# Fitting a minibinder to a nonpolar helical surface

A surface made largely of valine, alanine and isoleucine poses an awkward chemical problem. It offers plenty of hydrocarbon to bury, but few of the directional interactions that fix a partner in one orientation. The site considered here was of that kind, a mostly helical patch with a few polar and charged neighbours on a LysR substrate-binding domain-containing protein from Adlercreutzia.

Target sequence: MLLVGGHEVVPGVIGSAAAAVLGIEGEAPASYNSLNDTNYLEQLVEGDADILLAYAELDKLDNLGLAYIPLIRSPFVAMVSMDSPLASMKSVTMDDLRSYRFVKFADGYSLSGWTNIERVCQEHGYTPRTRAVLGRTYMNYCAIPLGVEDVMILQASMPQLRYLSDFSRVTVLPVTDDDAAFRLYAIYKKDNYERVRPALDAYTRARKIILNHGKSGTLVDSE

Starting minibinder, 91 residues: MIEVKIEKESSQREKMILAQMFYNILKEMAVDIELEKESGIINVDAEEDRVEDVIDKVIDIHGVITSLDLIVTVTDGDKIIILDKDGIFIN

Predicted complex (target, then binder):
Amino acid sequence: MLLVGGHEVVPGVIGSAAAAVLGIEGEAPASYNSLNDTNYLEQLVEGDADILLAYAELDKLDNLGLAYIPLIRSPFVAMVSMDSPLASMKSVTMDDLRSYRFVKFADGYSLSGWTNIERVCQEHGYTPRTRAVLGRTYMNYCAIPLGVEDVMILQASMPQLRYLSDFSRVTVLPVTDDDAAFRLYAIYKKDNYERVRPALDAYTRARKIILNHGKSGTLVDSE
Amino acid sequence: MIEVKIEKESSQREKMILAQMFYNILKEMAVDIELEKESGIINVDAEEDRVEDVIDKVIDIHGVITSLDLIVTVTDGDKIIILDKDGIFIN
């Protein structure tokens, strides 16, 4: 059974594609279930799931006896007001953002989303100053009020980026630092490898079907 | 009744996998759903107040997929939405 949590479409697409690969090409069908909860790693450890698709930090996984395969690297992009000094730039670095206020949802990103952004800031020598906004749906991106000192970090893989500039007065800029990325993993218990191995192989094939290699702003396997 | 048609001329096998993937996601939103695997056609029966949610989900799924030769066509009565590498076209 495959379990995916949070508001992200990407884990659901990868998981459902892997299930489709197994159902067409494999010996046994796999199930994909979307989870709506906040305790993703605990559910994996307790055996409620065999595989978790999540954005995670690797050092936390090792402490829990968990293994992983990488699926997707999604670079940061910076959403800023059209009135921001940054709006005229072609791209930004994490250092360019240090003096800006990072906008986040009040209930936060998924467990891994905001924590990953904050950690990258800290690795670049600062703790981000923040502002919380209320919102839980993708359409709220068009309504987020950004001041000239505000930035919101988004995933390059977000489907809404295709349409964001049509509906709001913001500019979206690539963040060029190599460590400024979200990384999606398929996570499993080390001692469960033999049971989950066929599904892990299916994720590799599913990733190839969904992703074009090297496309700008797309999901790219970081080898 | 919403029709979702998956087209991928470069690979029939990949078309069938993608159609099955859309079916797997959309079936949780449907009163009834039917997949014609080889043609890549999915027929989705959804409650009237959920029709826009189904269409939005198809758009979201397409947005994740970066295949250049994938075309997804959604038909809801007279309304036709085409999703391709360049974006969204609505009749």

All structures were predicted, and every verdict on binding was computed from them rather than measured.

In the starting model, the binder's first helix laid I17, Q20, M21 and I25 along the target helix spanning V13 to I24. Its second helix covered target V9, V10 and V13, and the following loop met target I210. Each round made one or more replacements in the incumbent, the best binder so far.

## The two helices and the loop beside target I210

Round 1 tried E14->Y + I61->W + V64->L. All told, the variant was predicted to bind far more weakly. Binder E14 had rested on target I209, I61 on target V13, and V64 on target V9, V10 and V13. With all three enlarged, the binder could not be placed reliably. Crowding around the target's valines was a plausible cause, though no single replacement could be blamed.

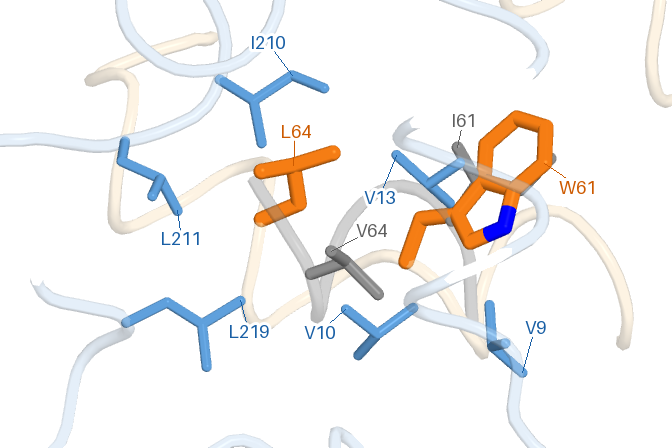
V64->L and I61->W, overlaid on the earlier pose near target V9, V10, V13 and I210, with old side chains gray, new ones orange and target residues blue. Only one of the repeated predictions is pictured each time, with dashes for its possible hydrogen bonds; the discussion ignores those that don't recur across predictions.

Round 2 tried R13->L + Q20->M + T66->K. Compared with the incumbent, this binder showed a gain in predicted affinity, and all three replacements were carried forward. Binder R13 had formed a salt bridge with target E25 while sitting near the like charge of target R205. Leucine gave up both interactions and only grazed target I24. Methionine at position 20 kept the glutamine's contact with target A20 and added I24.

In the loop, binder K66 preserved the backbone-to-backbone hydrogen bond with target I210. It lost the threonine's other hydrogen bonds, to the backbone of target I210 and N212, and leaned on target L211 instead of T218. Less repulsion and more nonpolar contact may have outweighed the lost polar bonds, but the contributions could not be separated.

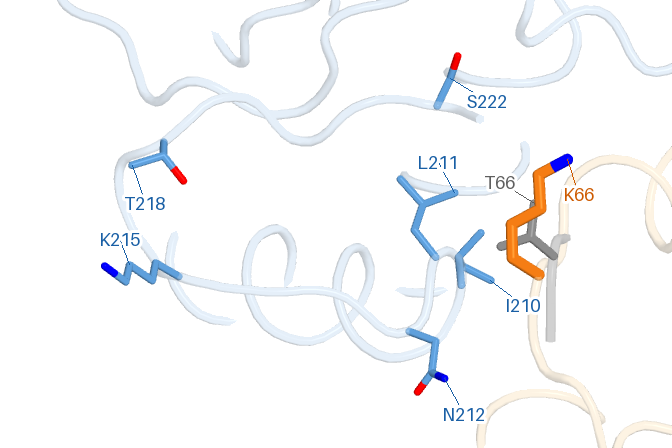
T66->K beside target I210, L211, N212 and T218.

## The outer scaffold and the interface rim

Round 3 brought K37->E + I82->T + D84->N, which seemed to diminish predicted affinity sharply. None of these binder residues had held a lasting target contact, and the variant had no trustworthy placement. The contacts offered no explanation.

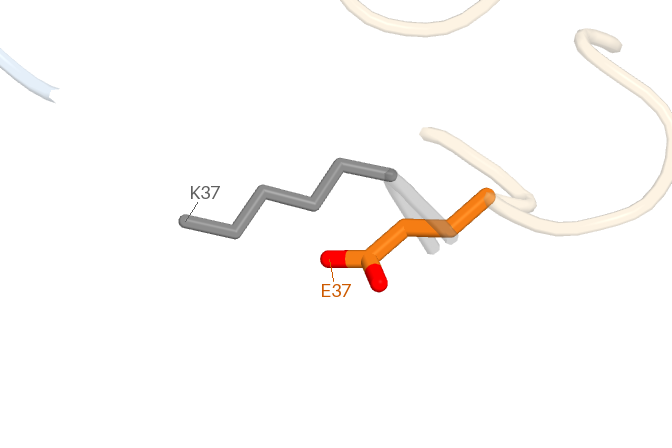
K37->E, with no target residue near enough to draw.

Round 4 swapped L13->A + D60->N + I65->L into the incumbent and severely impaired modelled binding. Binder L13 had brushed target I24, D60 had lain against target V9, and I65 against target I210. No dependable complex emerged afterward. Leucine has isoleucine's size but branches differently, so it may have fitted the loop poorly, although the trimmed side chain or the lost charge could equally have mattered.

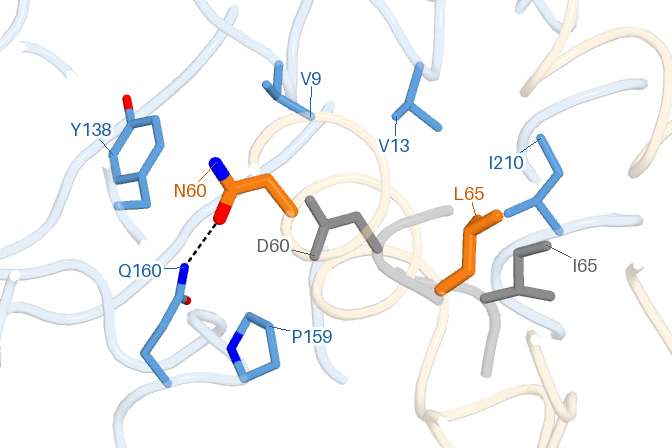
D60->N and I65->L near target V9, V13, P159 and I210.

In round 5, the E47->D variant looked like a worse binder than the incumbent in the prediction. This binder loop position made no steady contact with either acid in place, so the interface did not reveal why shortening it hurt.

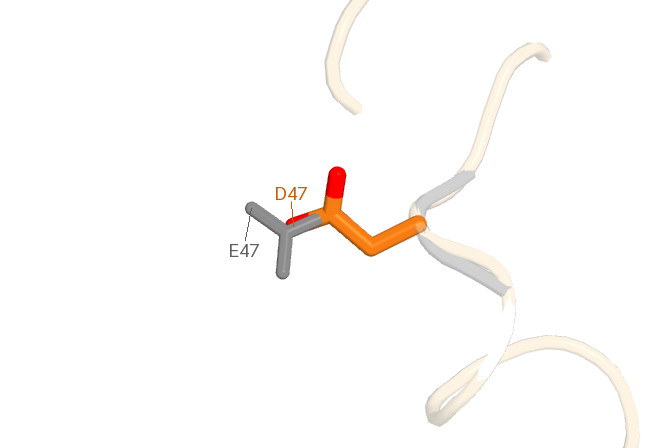
E47->D, with the old binder overlaid on the new pose and no target residue within drawing range.

Round 6 tested K79->R, for which the computed interface bound far worse. The replacement kept the positive charge on a binder strand, and neither residue engaged the target consistently. This loss also went unexplained.

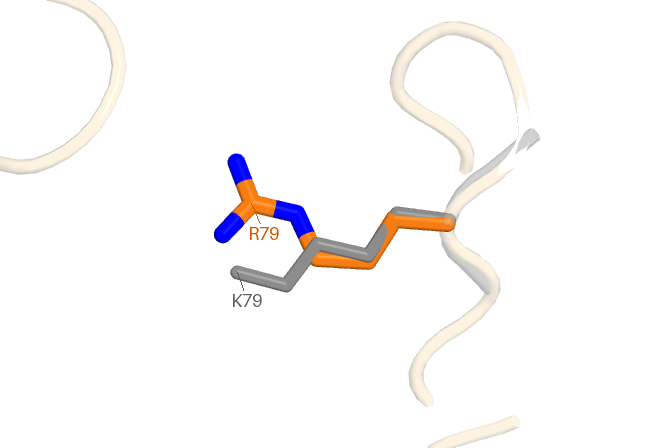
K79->R, with the old binder superimposed on the new pose and no target residue close enough to show.

## The middle of the first helix and its neighbours

Round 7 combined M16->F + M21->H + K66->N. Overall, the variant was expected to bind much more weakly. Binder M16 had only skimmed target I24, whereas M21 had covered target V13, S16 and A17, and K66 had held target I210 and L211. The new binder found no convincing pose. A rigid, polar histidine ring probably suited that small-residue surface less well than flexible methionine, but it was not tested alone.

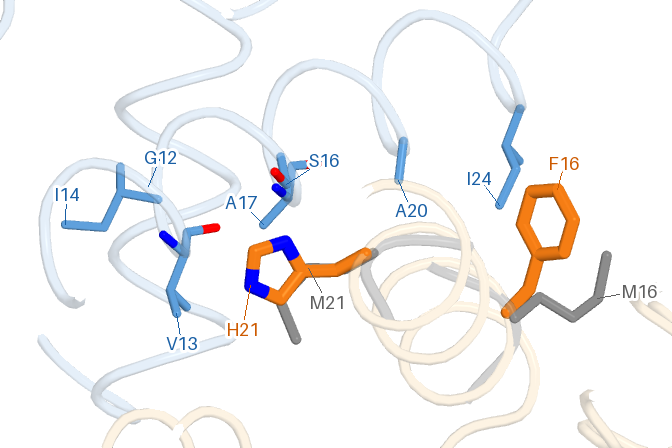
M21->H and M16->F, overlaid on the earlier pose near target V13, S16, A17 and I24.

In round 8, the binder carrying L18->M + M21->N + D60->Y showed a large loss of predicted affinity against the incumbent. Binder L18 had contacted target I209, M21 the patch around target A17, and D60 target V9. The variant's placement was too uncertain to assign new contacts. Asparagine is shorter and more polar than methionine, which again made position 21 a suspect.

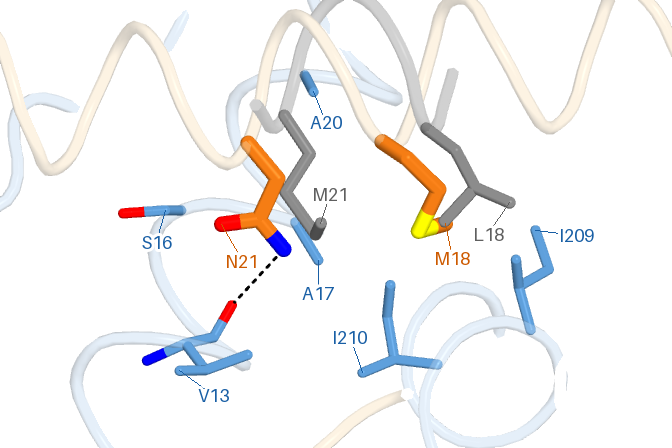
M21->N and L18->M near target V13, S16, A17 and I209.

Round 9 tried L18->I + I59->L + K66->G, which appeared to reduce modelled affinity greatly. Binder I18 lost the leucine's contact with target I209, and position 59 had no stable contact before or after. Binder G66 lacked both the hydrogen bond to target I210 and the packing against L211, merely brushing target I210, H213 and K215. Glycine may have loosened the loop, since even a backbone hydrogen bond can depend on a side chain restricting local shape.

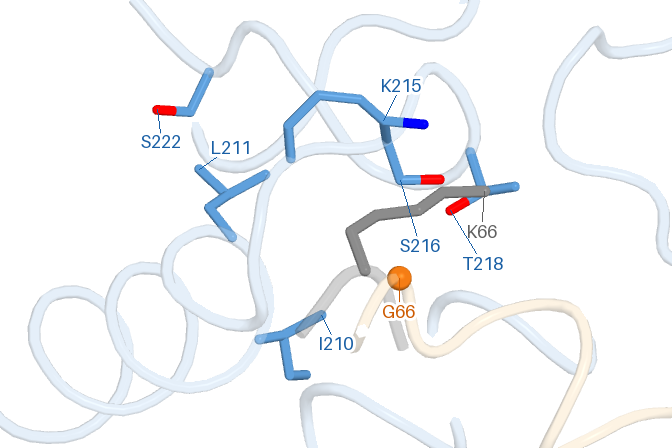
K66->G near target I210, L211 and K215.

## The second helix and the flanking contacts

Round 10 put E52->Q into the incumbent, and predicted binding suffered badly. E52, in the binder's second helix, had no persistent target contact, yet neutralizing it left no reliable pose. The contacts did not account for this.

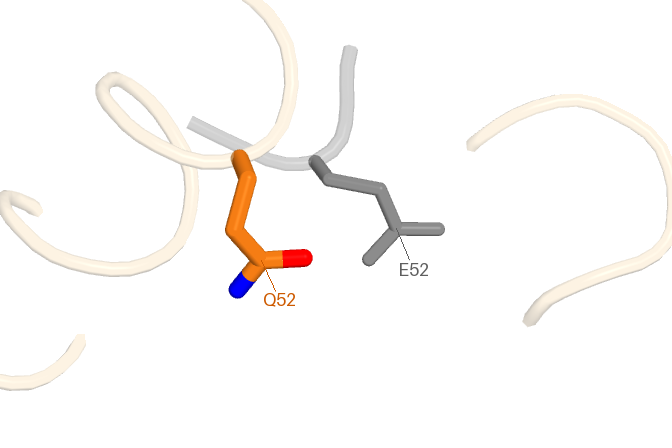
E52->Q, with no target residue close enough to draw.

In round 11, the L18->W + M20->S + I88->A variant was modelled as a much poorer binder than the incumbent. Binder L18 had met target I209, M20 target A20 and I24, and the strand residue I88 target Y163. No credible arrangement replaced these contacts. Adding a bulky ring while cutting back two nonpolar side chains could have caused both crowding and gaps.

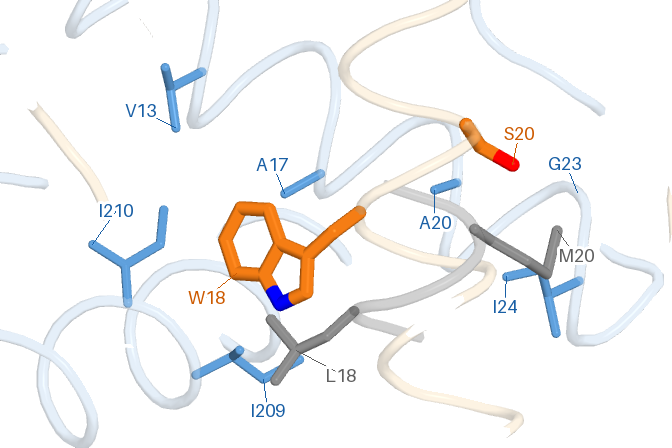
L18->W and M20->S near target A17, A20, I24 and I209.

## The first helix along target G12 to E25

Round 12 tested I25->M + E36->D + K37->E. For this variant the predicted interface bound better, and it became the incumbent. Binder I25 had packed against target V13 and S16, and methionine kept both while reaching G12. Glycine leaves a shallow hollow on a helix, which a long, unbranched side chain may cover well.

Binder positions 36 and 37 had no steady contact in either model. That made M25 the likeliest contributor, though it was never isolated. The presence of K37->E also showed that this replacement, part of the losing set in round 3, was tolerable in another combination.

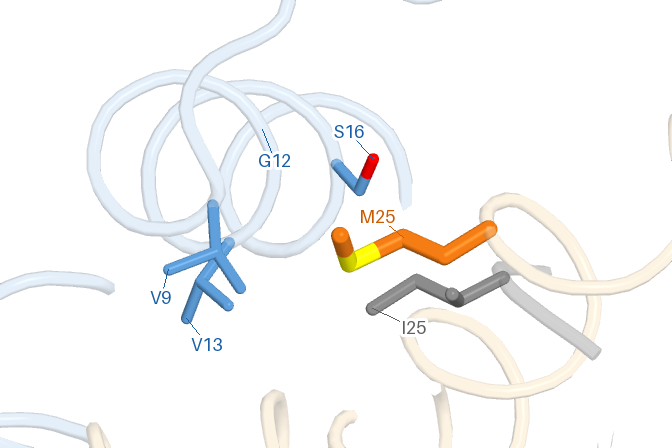
I25->M beside target V9, G12, V13 and S16.

Round 13 made the single replacement I17->M. All told, the variant was computed to bind far more weakly. Binder I17 had touched target V21, I24, E25 and I209, bridging two helical segments, and with methionine no pose could be trusted. This junction apparently needed isoleucine's compact, branched shape.

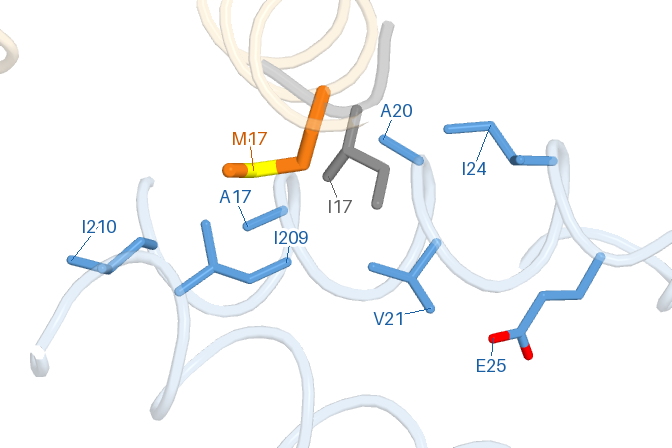
I17->M among target V21, I24, E25 and I209.

Round 14 tried M21->L, which showed a steep drop in predicted affinity relative to the incumbent. Leucine contacted the same target residues as methionine, V13, S16 and A17, so the partners alone did not explain it. Together with the histidine and asparagine variants, it suggested that methionine's reach and flexibility mattered as well as its nonpolar character.

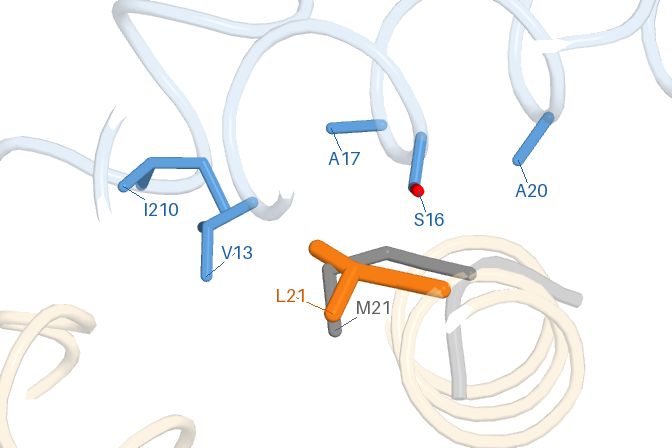
M21->L against target V13, S16 and A17.

In round 15, E14->D + I17->P + D60->S seemed to weaken computed affinity drastically. Binder E14 had lain on target I209, I17 had filled its junction, and D60 had lightly touched target V9, M139, P159 and Q160. The variant had no well-defined placement. Proline lacks the backbone NH that a helix uses for hydrogen bonding, so distortion at position 17 was a reasonable, unproven explanation.

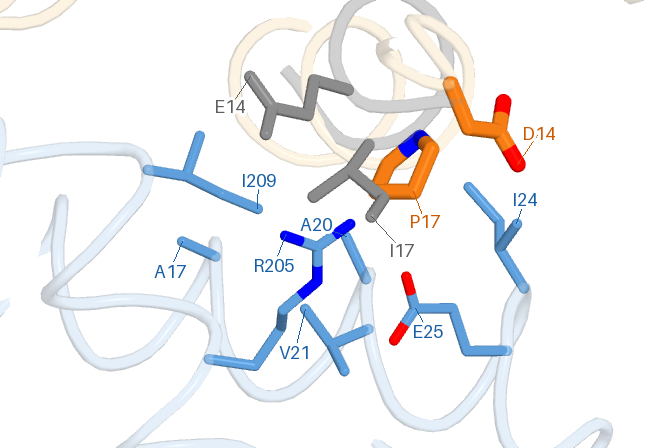
I17->P and E14->D, overlaid on the earlier pose near target V21, I24, R205 and I209.

## The loop near target N212

Round 16 swapped L68->E into the incumbent, which boosted predicted binding, and the replacement was kept. Binder L68 had made only glancing contact with target N212, and glutamate made no regular contact at all. A charged residue may have suited a water-facing loop better, but no new interaction explained the gain.

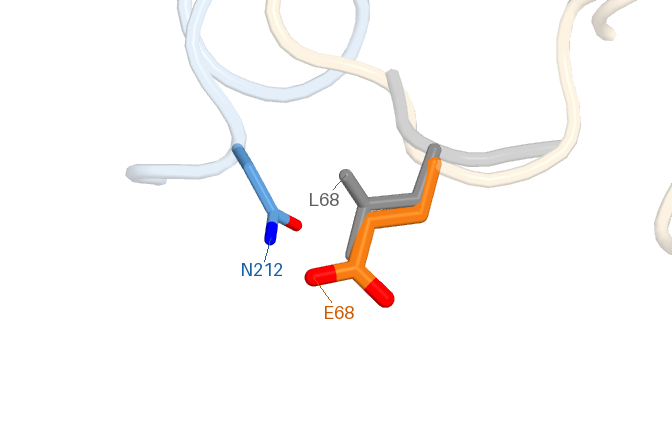
L68->E near target N212.

## The interface as a whole

The best design came from round 16 and carried R13->L + Q20->M + I25->M + E36->D + K37->E + T66->K + L68->E. It was predicted to bind far better than the start, with a confidently modelled interface.

Final sequence: MIEVKIEKESSQLEKMILAMMFYNMLKEMAVDIELDEESGIINVDAEEDRVEDVIDKVIDIHGVIKSEDLIVTVTDGDKIIILDKDGIFIN

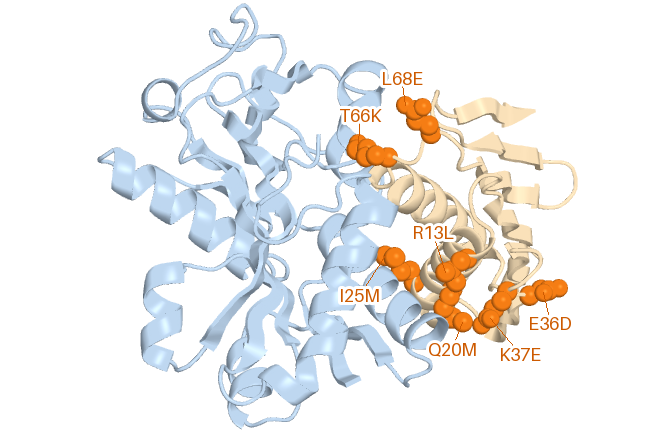
The whole final complex, with the target pale blue, the binder pale orange and side chains that differ from the start as orange spheres.

The predictions favored a nonpolar first-helix face with closely matched shapes. Branched binder I17 sat between target V21, I24 and I209, with binder L18 also on I209, while flexible methionines at 20, 21 and 25 covered the stretch from target G12 to I24. At the rim, neutral binder L13 rested on target E25, and binder E14 formed a salt bridge with target R205.

They also favored keeping compact binder I61 and V64 against the target's valines, D60 beside target P159, I65 on target I210, and the K66 backbone hydrogen-bonded to that same residue. Glutamate was preferred to leucine at binder position 68.

The clearest things to avoid at the interface were methionine at binder position 17 and leucine at 21. Added aromatic bulk, polar residues at 21, proline in the first helix and glycine at 66 were disfavored too, though only tested in combinations. Even conservative replacements away from the target, at binder positions 47, 52 and 79, lowered predicted binding.